Tuning a nanobody against the acyl carrier protein AcpXL

Target, AcpXL from Pseudomonadota: MSNSQIDEIMDIVAQKALLDRSRLKPEARLSDLNVSSLDMVEVVFALEDKFGITLPFNANTDGAGLATVGDVIALVEKQLSVQKAQG

Starting nanobody, numbered sequentially along the chain: QVQLVESGGGSVQAGGSLRLSCVASGDISSIDLMGWFRQAPGKEREGVAALLLDNGRTYYADSVKGRFTVSLDNAKNTVYLQMNSLKPEDTALYYCAAFSVNLDSSDTFNFYYYWGQGTQVTVSA

Computed backbone of the complex, before any changes:
Amino acid sequence: MSNSQIDEIMDIVAQKALLDRSRLKPEARLSDLNVSSLDMVEVVFALEDKFGITLPFNANTDGAGLATVGDVIALVEKQLSVQKAQG
Amino acid sequence: QVQLVESGGGSVQAGGSLRLSCVASGDISSIDLMGWFRQAPGKEREGVAALLLDNGRTYYADSVKGRFTVSLDNAKNTVYLQMNSLKPEDTALYYCAAFSVNLDSSDTFNFYYYWGQGTQVTVSA
């Protein structure tokens, strides 16, 4: 994943959660940044639109929870890898 | 546990209209998004339309924009898909889906996904 893609992810998180971009570092916890569940739904949807990834349907098995900004980046990286293989 | 039951499918001529319904029941207070997917024979399932329950924002696949409308009746816990100007390529099994996000005691956002069994839509030329 390129640094420009990481910047795009962080821009979307900041925009949807109404955060100063400067607060977004990989270790920052989303709850400490006051990100709500509604914010997270909007973040995921915006990332889906931006990167052409699908919402994780039927993902009851992998329990990929998101606690930090870094976890959001990792989720996008994983989905891009899966969709590139289908390509 | 969330249960989704679709209805309203059927056969219609091209240019016609159908309205699909999806009733949600069970532990529905946590649902954040409801939407519609479809799968035509020999094709992969694709997203059609979605609605965020909290703010009413909607999303549509390019192939259905201007023809399909997703809406919500909160009183009935029901999401609708109004399908107008139907085309033969809209023929598919249409699935209702729900998506929820919760923040657990470890301050971790968890995602839960639910699917209905589908309702058939057939559009003849």

All structures and binding effects here were computed, not measured.

Step 1. The swaps were L52E in CDR2 and Y113F in CDR3. The nanobody's Leu52 had rested on target Val41, and its Tyr113 on target Phe57 and Ala59. Computed binding was about unchanged, so the starting sequence remained the working design. The pose shifted: Glu52 lay against target Leu38, while Phe113 kept Phe57 and made a backbone hydrogen bond with Ala59. Binder Arg57 lost its salt bridge to target Glu42, and the new contacts may simply have offset the lost ones.

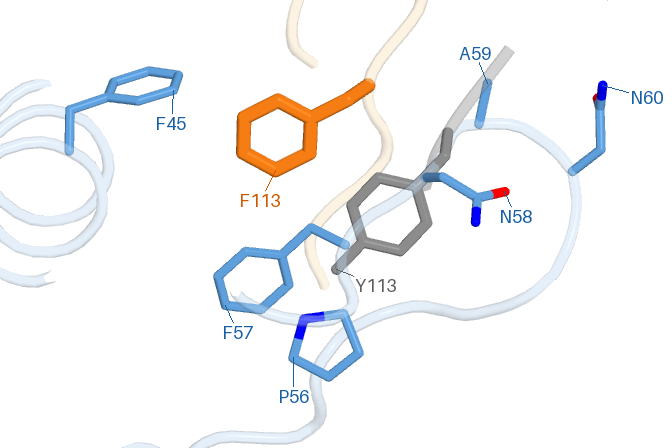
Y113F near target Phe57 and Ala59, with the old side chain gray, the new one orange and target residues blue. These views use one predicted model apiece and draw its polar contacts as dashes; the text goes by what most predictions agree on, which may be fewer bonds.

Step 2. N55R in CDR2 was combined with F99L in CDR3. Asn55 had no lasting contact with the target, and Phe99 had packed against target Val41. The pair was predicted to stabilize the complex and became the working design. Arg55 lay on target Leu38 and formed salt bridges with Asp39 and Glu42, while Leu99 still met Val41. A long, positive side chain plausibly suited this acidic stretch of helix, though the contribution of each swap was not separated.

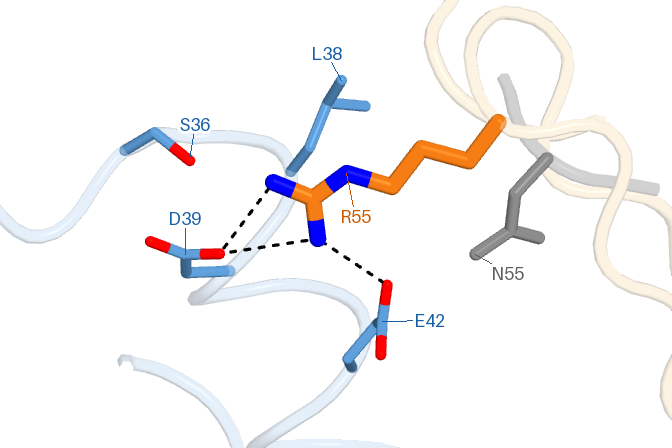
N55R beside target Leu38, Asp39 and Glu42.

Step 3. Next came L52K with Y113F. In the working design, Leu52 touched target Leu38, Val41 and Glu42, and Tyr113 touched target Phe57. The result was a large predicted loss, and both swaps were dropped. The model found no reliable binding arrangement, so there were no new contacts to read. Y113F had been tolerated in step 1, which cast suspicion on the lysine, although the background differed.

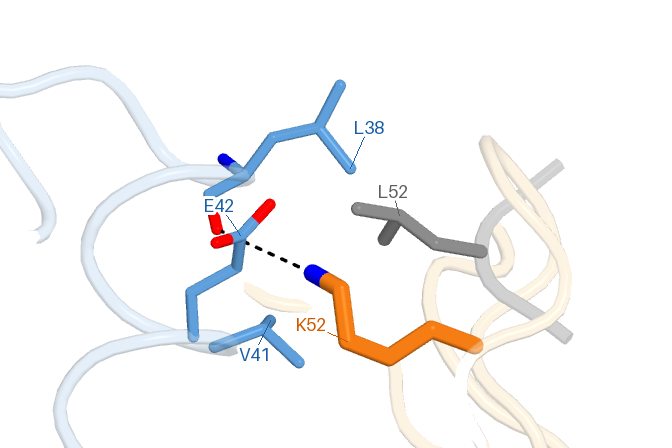
L52K with target Leu38, Val41 and Glu42.

Step 4. L33A shortened a CDR1 residue that had touched target Val41 and Phe45, and R55N removed the arginine paired with target Asp39 and Glu42. Predicted binding held roughly level, and the working design stayed as it was. Ala33 kept Phe45, Asn55 hydrogen-bonded to Glu42, and binder Leu52 gained contact with Phe45. Either the salt bridges were worth less than they looked, or the repacking made up for them.

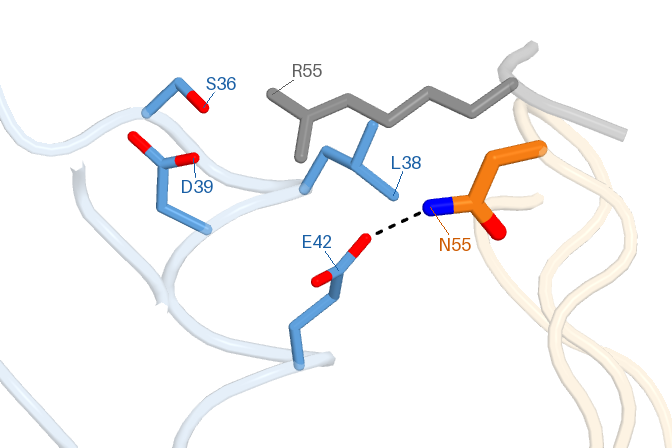
R55N beside target Leu38, Asp39 and Glu42.

Step 5. Y59S in CDR2 went in with L103D in CDR3. Tyr59 had leaned on target Phe45, and Leu103 on target Ser31. This variant was predicted to bind more weakly and was set aside. Its placement on the target was too uncertain to interpret. Losing an aromatic ring or adding negative charge against an acidic protein could each have been responsible.

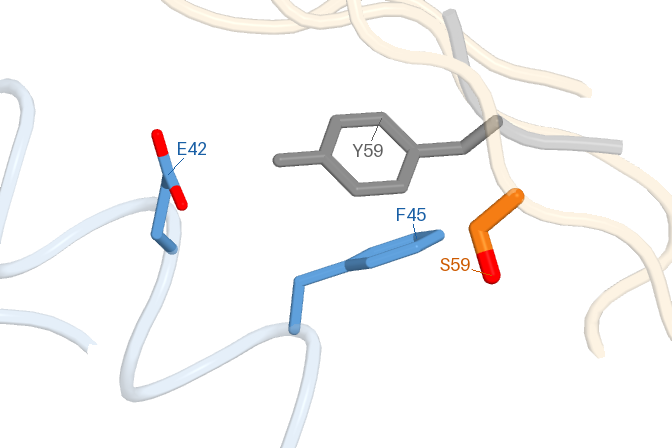
Y59S with target Glu42 and Phe45.

Step 6. T108L was made alone, at a CDR3 threonine that sat against the target's loop residues Gly65 and Leu66. It was computed to be unfavorable, so threonine stayed. Leu108 kept those neighbors and also reached Ala67, so the contacts did not explain the loss. Perhaps the smaller, β-branched threonine supported the local backbone shape better.

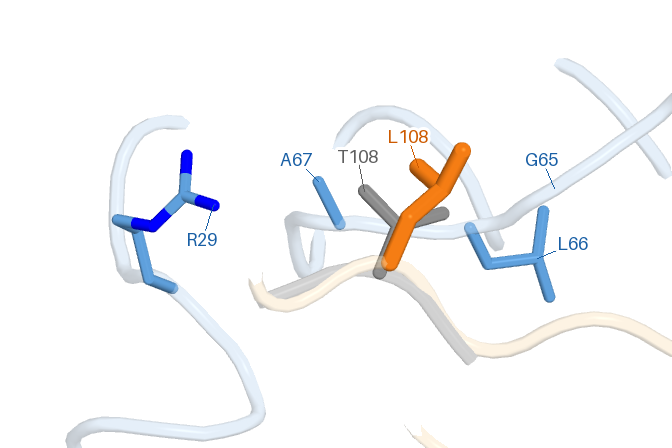
T108L near target Gly65, Leu66 and Ala67.

Step 7. D107G removed a CDR3 side chain from a residue that had touched target Ser31 and hydrogen-bonded through the backbone to Arg29. Computed binding hardly moved, and the swap was not adopted. Gly107 only grazed target Arg29, Ser31, Leu66 and Ala67, suggesting that the aspartate's contacts contributed little on balance.

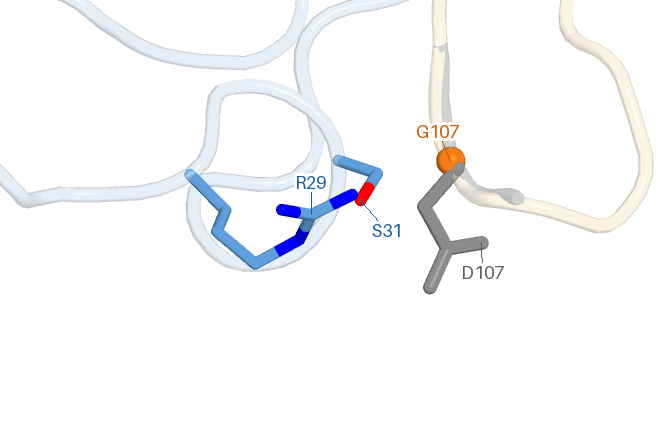
D107G next to target Arg29 and Ser31.

Step 8. L52W put a large ring where leucine had met target Leu38, Val41 and Glu42. It was predicted to destabilize the complex, and leucine was retained. Trp52 touched Val41, Glu42 and Phase-adjacent helix surface at Phe45 but left Leu38, and binder Tyr112 came away from target Asn60. The bulkier side chain may have disturbed how the nanobody sat on the helix.

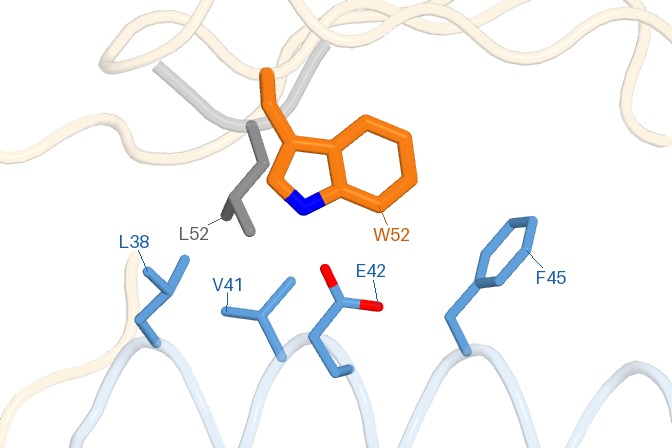
L52W against target Leu38, Val41, Glu42 and Phe45.

Step 9. Both swaps, F109H and Y112K, were in CDR3. Phe109 had nestled among target Leu30, Ser36, Ser37 and Met40, with a backbone hydrogen bond to Leu66, and Tyr112 had touched target Ala59 and Asn60. Computed binding went down, and neither was carried forward. His109 kept most of those contacts and added a hydrogen bond to the backbone of target Val35, while Lys112 found no stable partner. A polar ring probably suited the nonpolar Leu30 and Met40 less well, but binder Asp62 also came close to target Asp49, a possible repulsion.

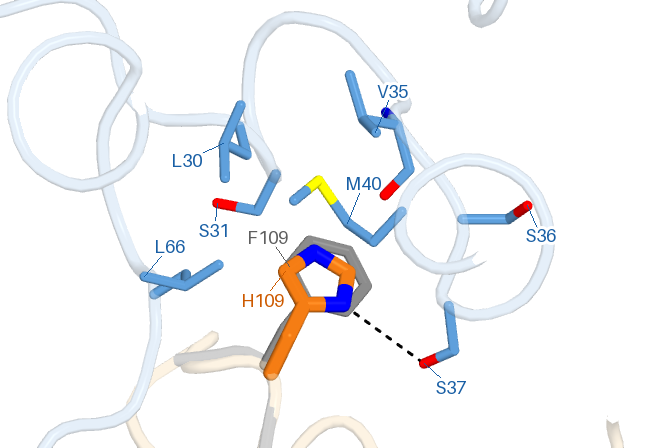
F109H among target Leu30, Val35, Ser36, Met40 and Leu66.

Step 10. Y113R, on its own, replaced the CDR3 tyrosine lying on target Phe57. It gave a predicted gain and entered the working design. Arg113 still packed against Phe57, and added a salt bridge to target Glu48 and a hydrogen bond to the backbone of Leu55. Binder Leu99 now reached Phe57 too. Arginine likely fitted because its long stem could cover the ring while its charged tip reached polar partners that tyrosine had not engaged.

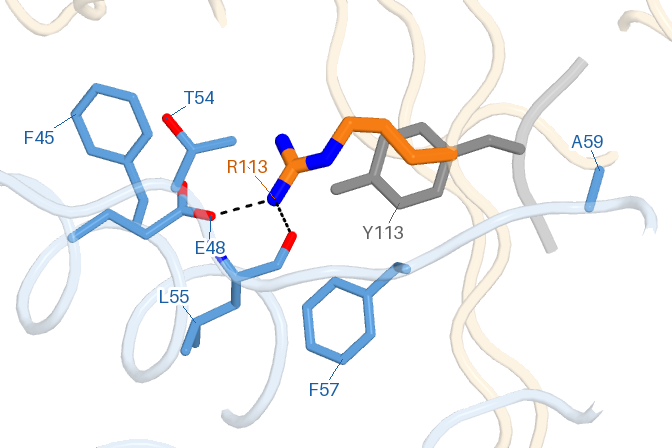
Y113R with target Glu48, Leu55 and Phe57.

Step 11. R55D and R113Y replaced the arginine bridging to target Asp39 and Glu42 and the one bridging to Glu48. The variant was predicted to bind more weakly, so both arginines stayed. Asp55 made no persistent contact, and Tyr113 kept only Phe57. An aspartate would be expected to be repelled by that acidic helix, but undoing step 10 might alone have accounted for the drop.

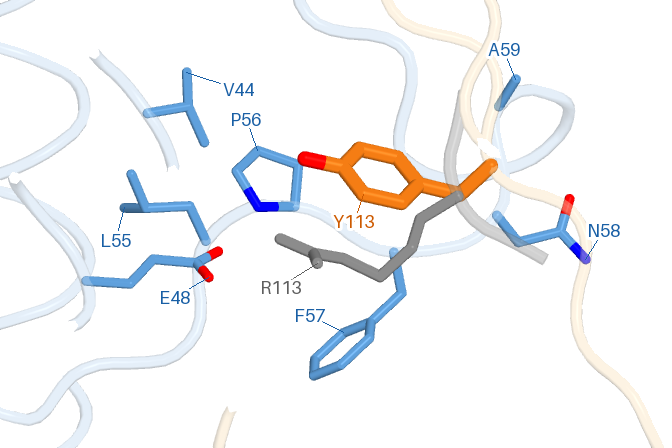
R113Y with target Glu48, Leu55 and Phe57.

Step 12. L33A was tried again, now with N110K in CDR3. Leu33 had been touching target Val41, and Asn110 had only brushed target Gly65. Computed binding went up, and this became the working design. Ala33 and binder Leu52 both picked up target Phe45, while Lys110 settled against Gly65. The smaller alanine may have let the helix sit differently, and the lysine may have complemented the target's overall negative charge. Neither was tested alone.

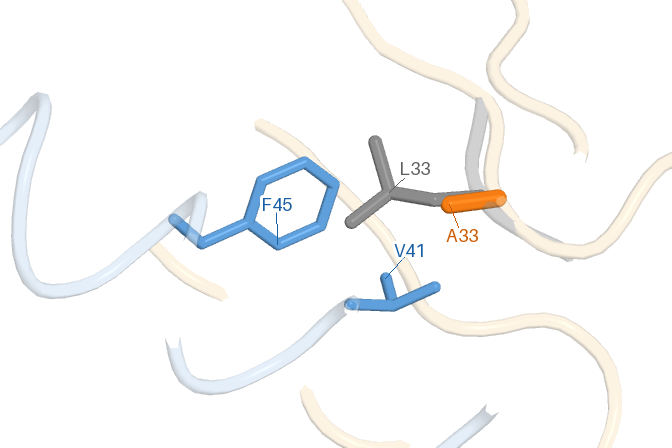
L33A near target Val41 and Phe45.

Step 13. Y59W was paired with Y112K. Tyr59 had packed on target Phe45 and hydrogen-bonded to Glu42, and Tyr112 had touched target Ala59. The combination was computed to be favorable and was carried forward. Trp59 lay against target Asp49, Lys112 skimmed the loop from Phe57 to Thr61, and binder Phe111 gained target Val41. These modest changes gave no clear reason for the gain. They did show that Lys112 could belong to an improved design, which made His109 the likelier problem in step 9.

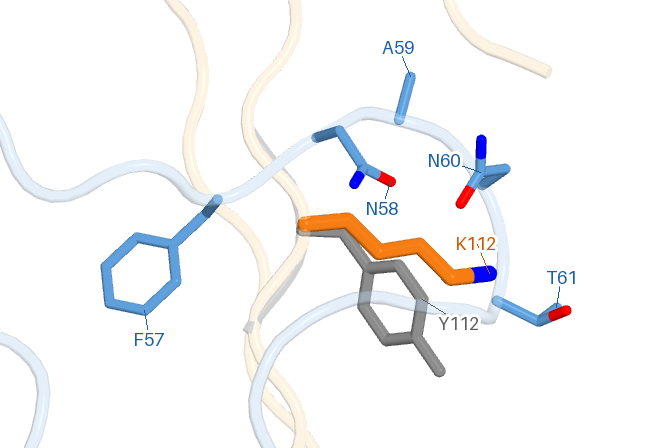
Y112K beside target Phe57, Asn58, Ala59 and Thr61.

Step 14. W59H changed the tryptophan resting on target Asp49, and V101L enlarged a CDR3 valine that touched target Ser37 and Val41. The pair was predicted to destabilize the complex severely and was discarded. His59 lost steady contact with the target, whereas Leu101 kept the valine's partners. Histidine may have been too small to reach the helix, though crowding by the leucine could not be excluded.

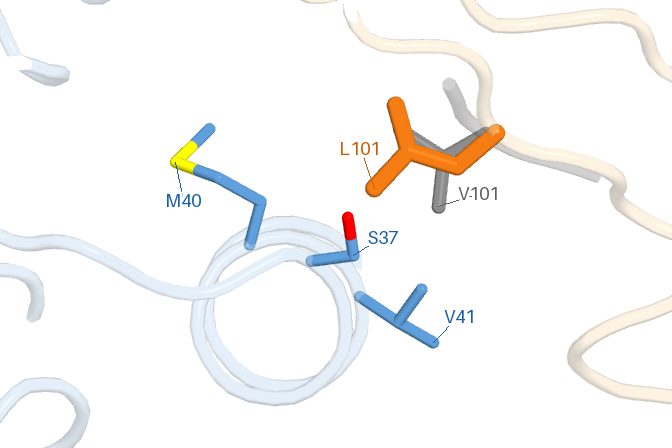
V101L against target Ser37, Met40 and Val41.

Step 15. D54E and W59Y were both in CDR2, where Asp54 had no regular target partner and Trp59 touched target Asp49. Predicted binding was essentially the same, and the working design was left alone. Glu54 reached target Leu38, and Tyr59 regained Phe45 and the hydrogen bond to Glu42. Either large aromatic therefore seemed workable at position 59, each using a different part of the helix.

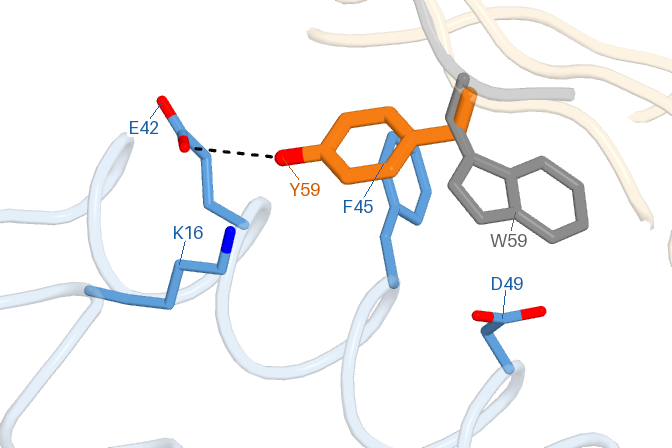
W59Y with target Glu42, Phe45 and Asp49.

Step 16. I28T in CDR1 was combined with D107G. Ile28 had made no consistent target contact, and Asp107 had touched target Ser31 and bonded through the backbone to Arg29. The computed effect was neutral, and neither swap was kept. Thr28 also stayed off the target, and Gly107 again made only glancing contacts, in line with step 7.

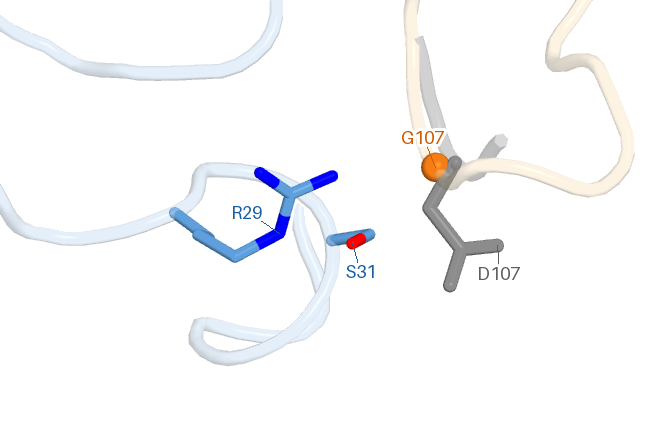
D107G next to target Arg29 and Ser31.

The best design overall came from step 13 and carried L33A, N55R, Y59W, F99L, N110K, Y112K and Y113R. It was predicted to bind much more tightly than the starting nanobody, with a confidently modelled interface.

Final sequence: QVQLVESGGGSVQAGGSLRLSCVASGDISSIDAMGWFRQAPGKEREGVAALLLDRGRTWYADSVKGRFTVSLDNAKNTVYLQMNSLKPEDTALYYCAALSVNLDSSDTFKFKRYWGQGTQVTVSA

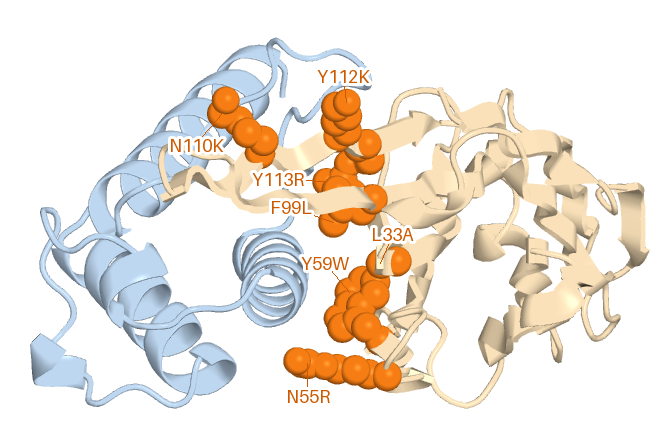
The whole final complex, with the target pale blue, the nanobody pale orange and side chains that differ from the start as orange spheres.

The predictions favored a binder that covered AcpXL's nonpolar surface and placed positive charge near its acidic residues. Binder Phe109 and Phe111 supplied aromatic packing around target Leu30, Met40, Val44 and Leu66, while Ala33, Leu52, Leu99 and Val101 covered the Val41 and Phe45 face with small or medium nonpolar side chains. The clearest preference was for arginine at binder position 113, linking target Glu48 and Phe57. Arginine at 55, near Glu42, and lysines at 110 and 112 fitted the same charge pattern, but were introduced only in pairs with other swaps. Position 59 did best with tyrosine or tryptophan, while positions 28, 54 and 107 appeared tolerant.

The predictions argued directly against tryptophan at binder position 52 and leucine at 108. With less certainty, because the swaps were paired, they also disfavored lysine at 52, aspartate at 55 or 103, serine or histidine at 59, leucine at 101 and histidine at 109. Positive charge seemed to help at particular sites rather than everywhere, and extra contacts did not by themselves mean tighter predicted binding.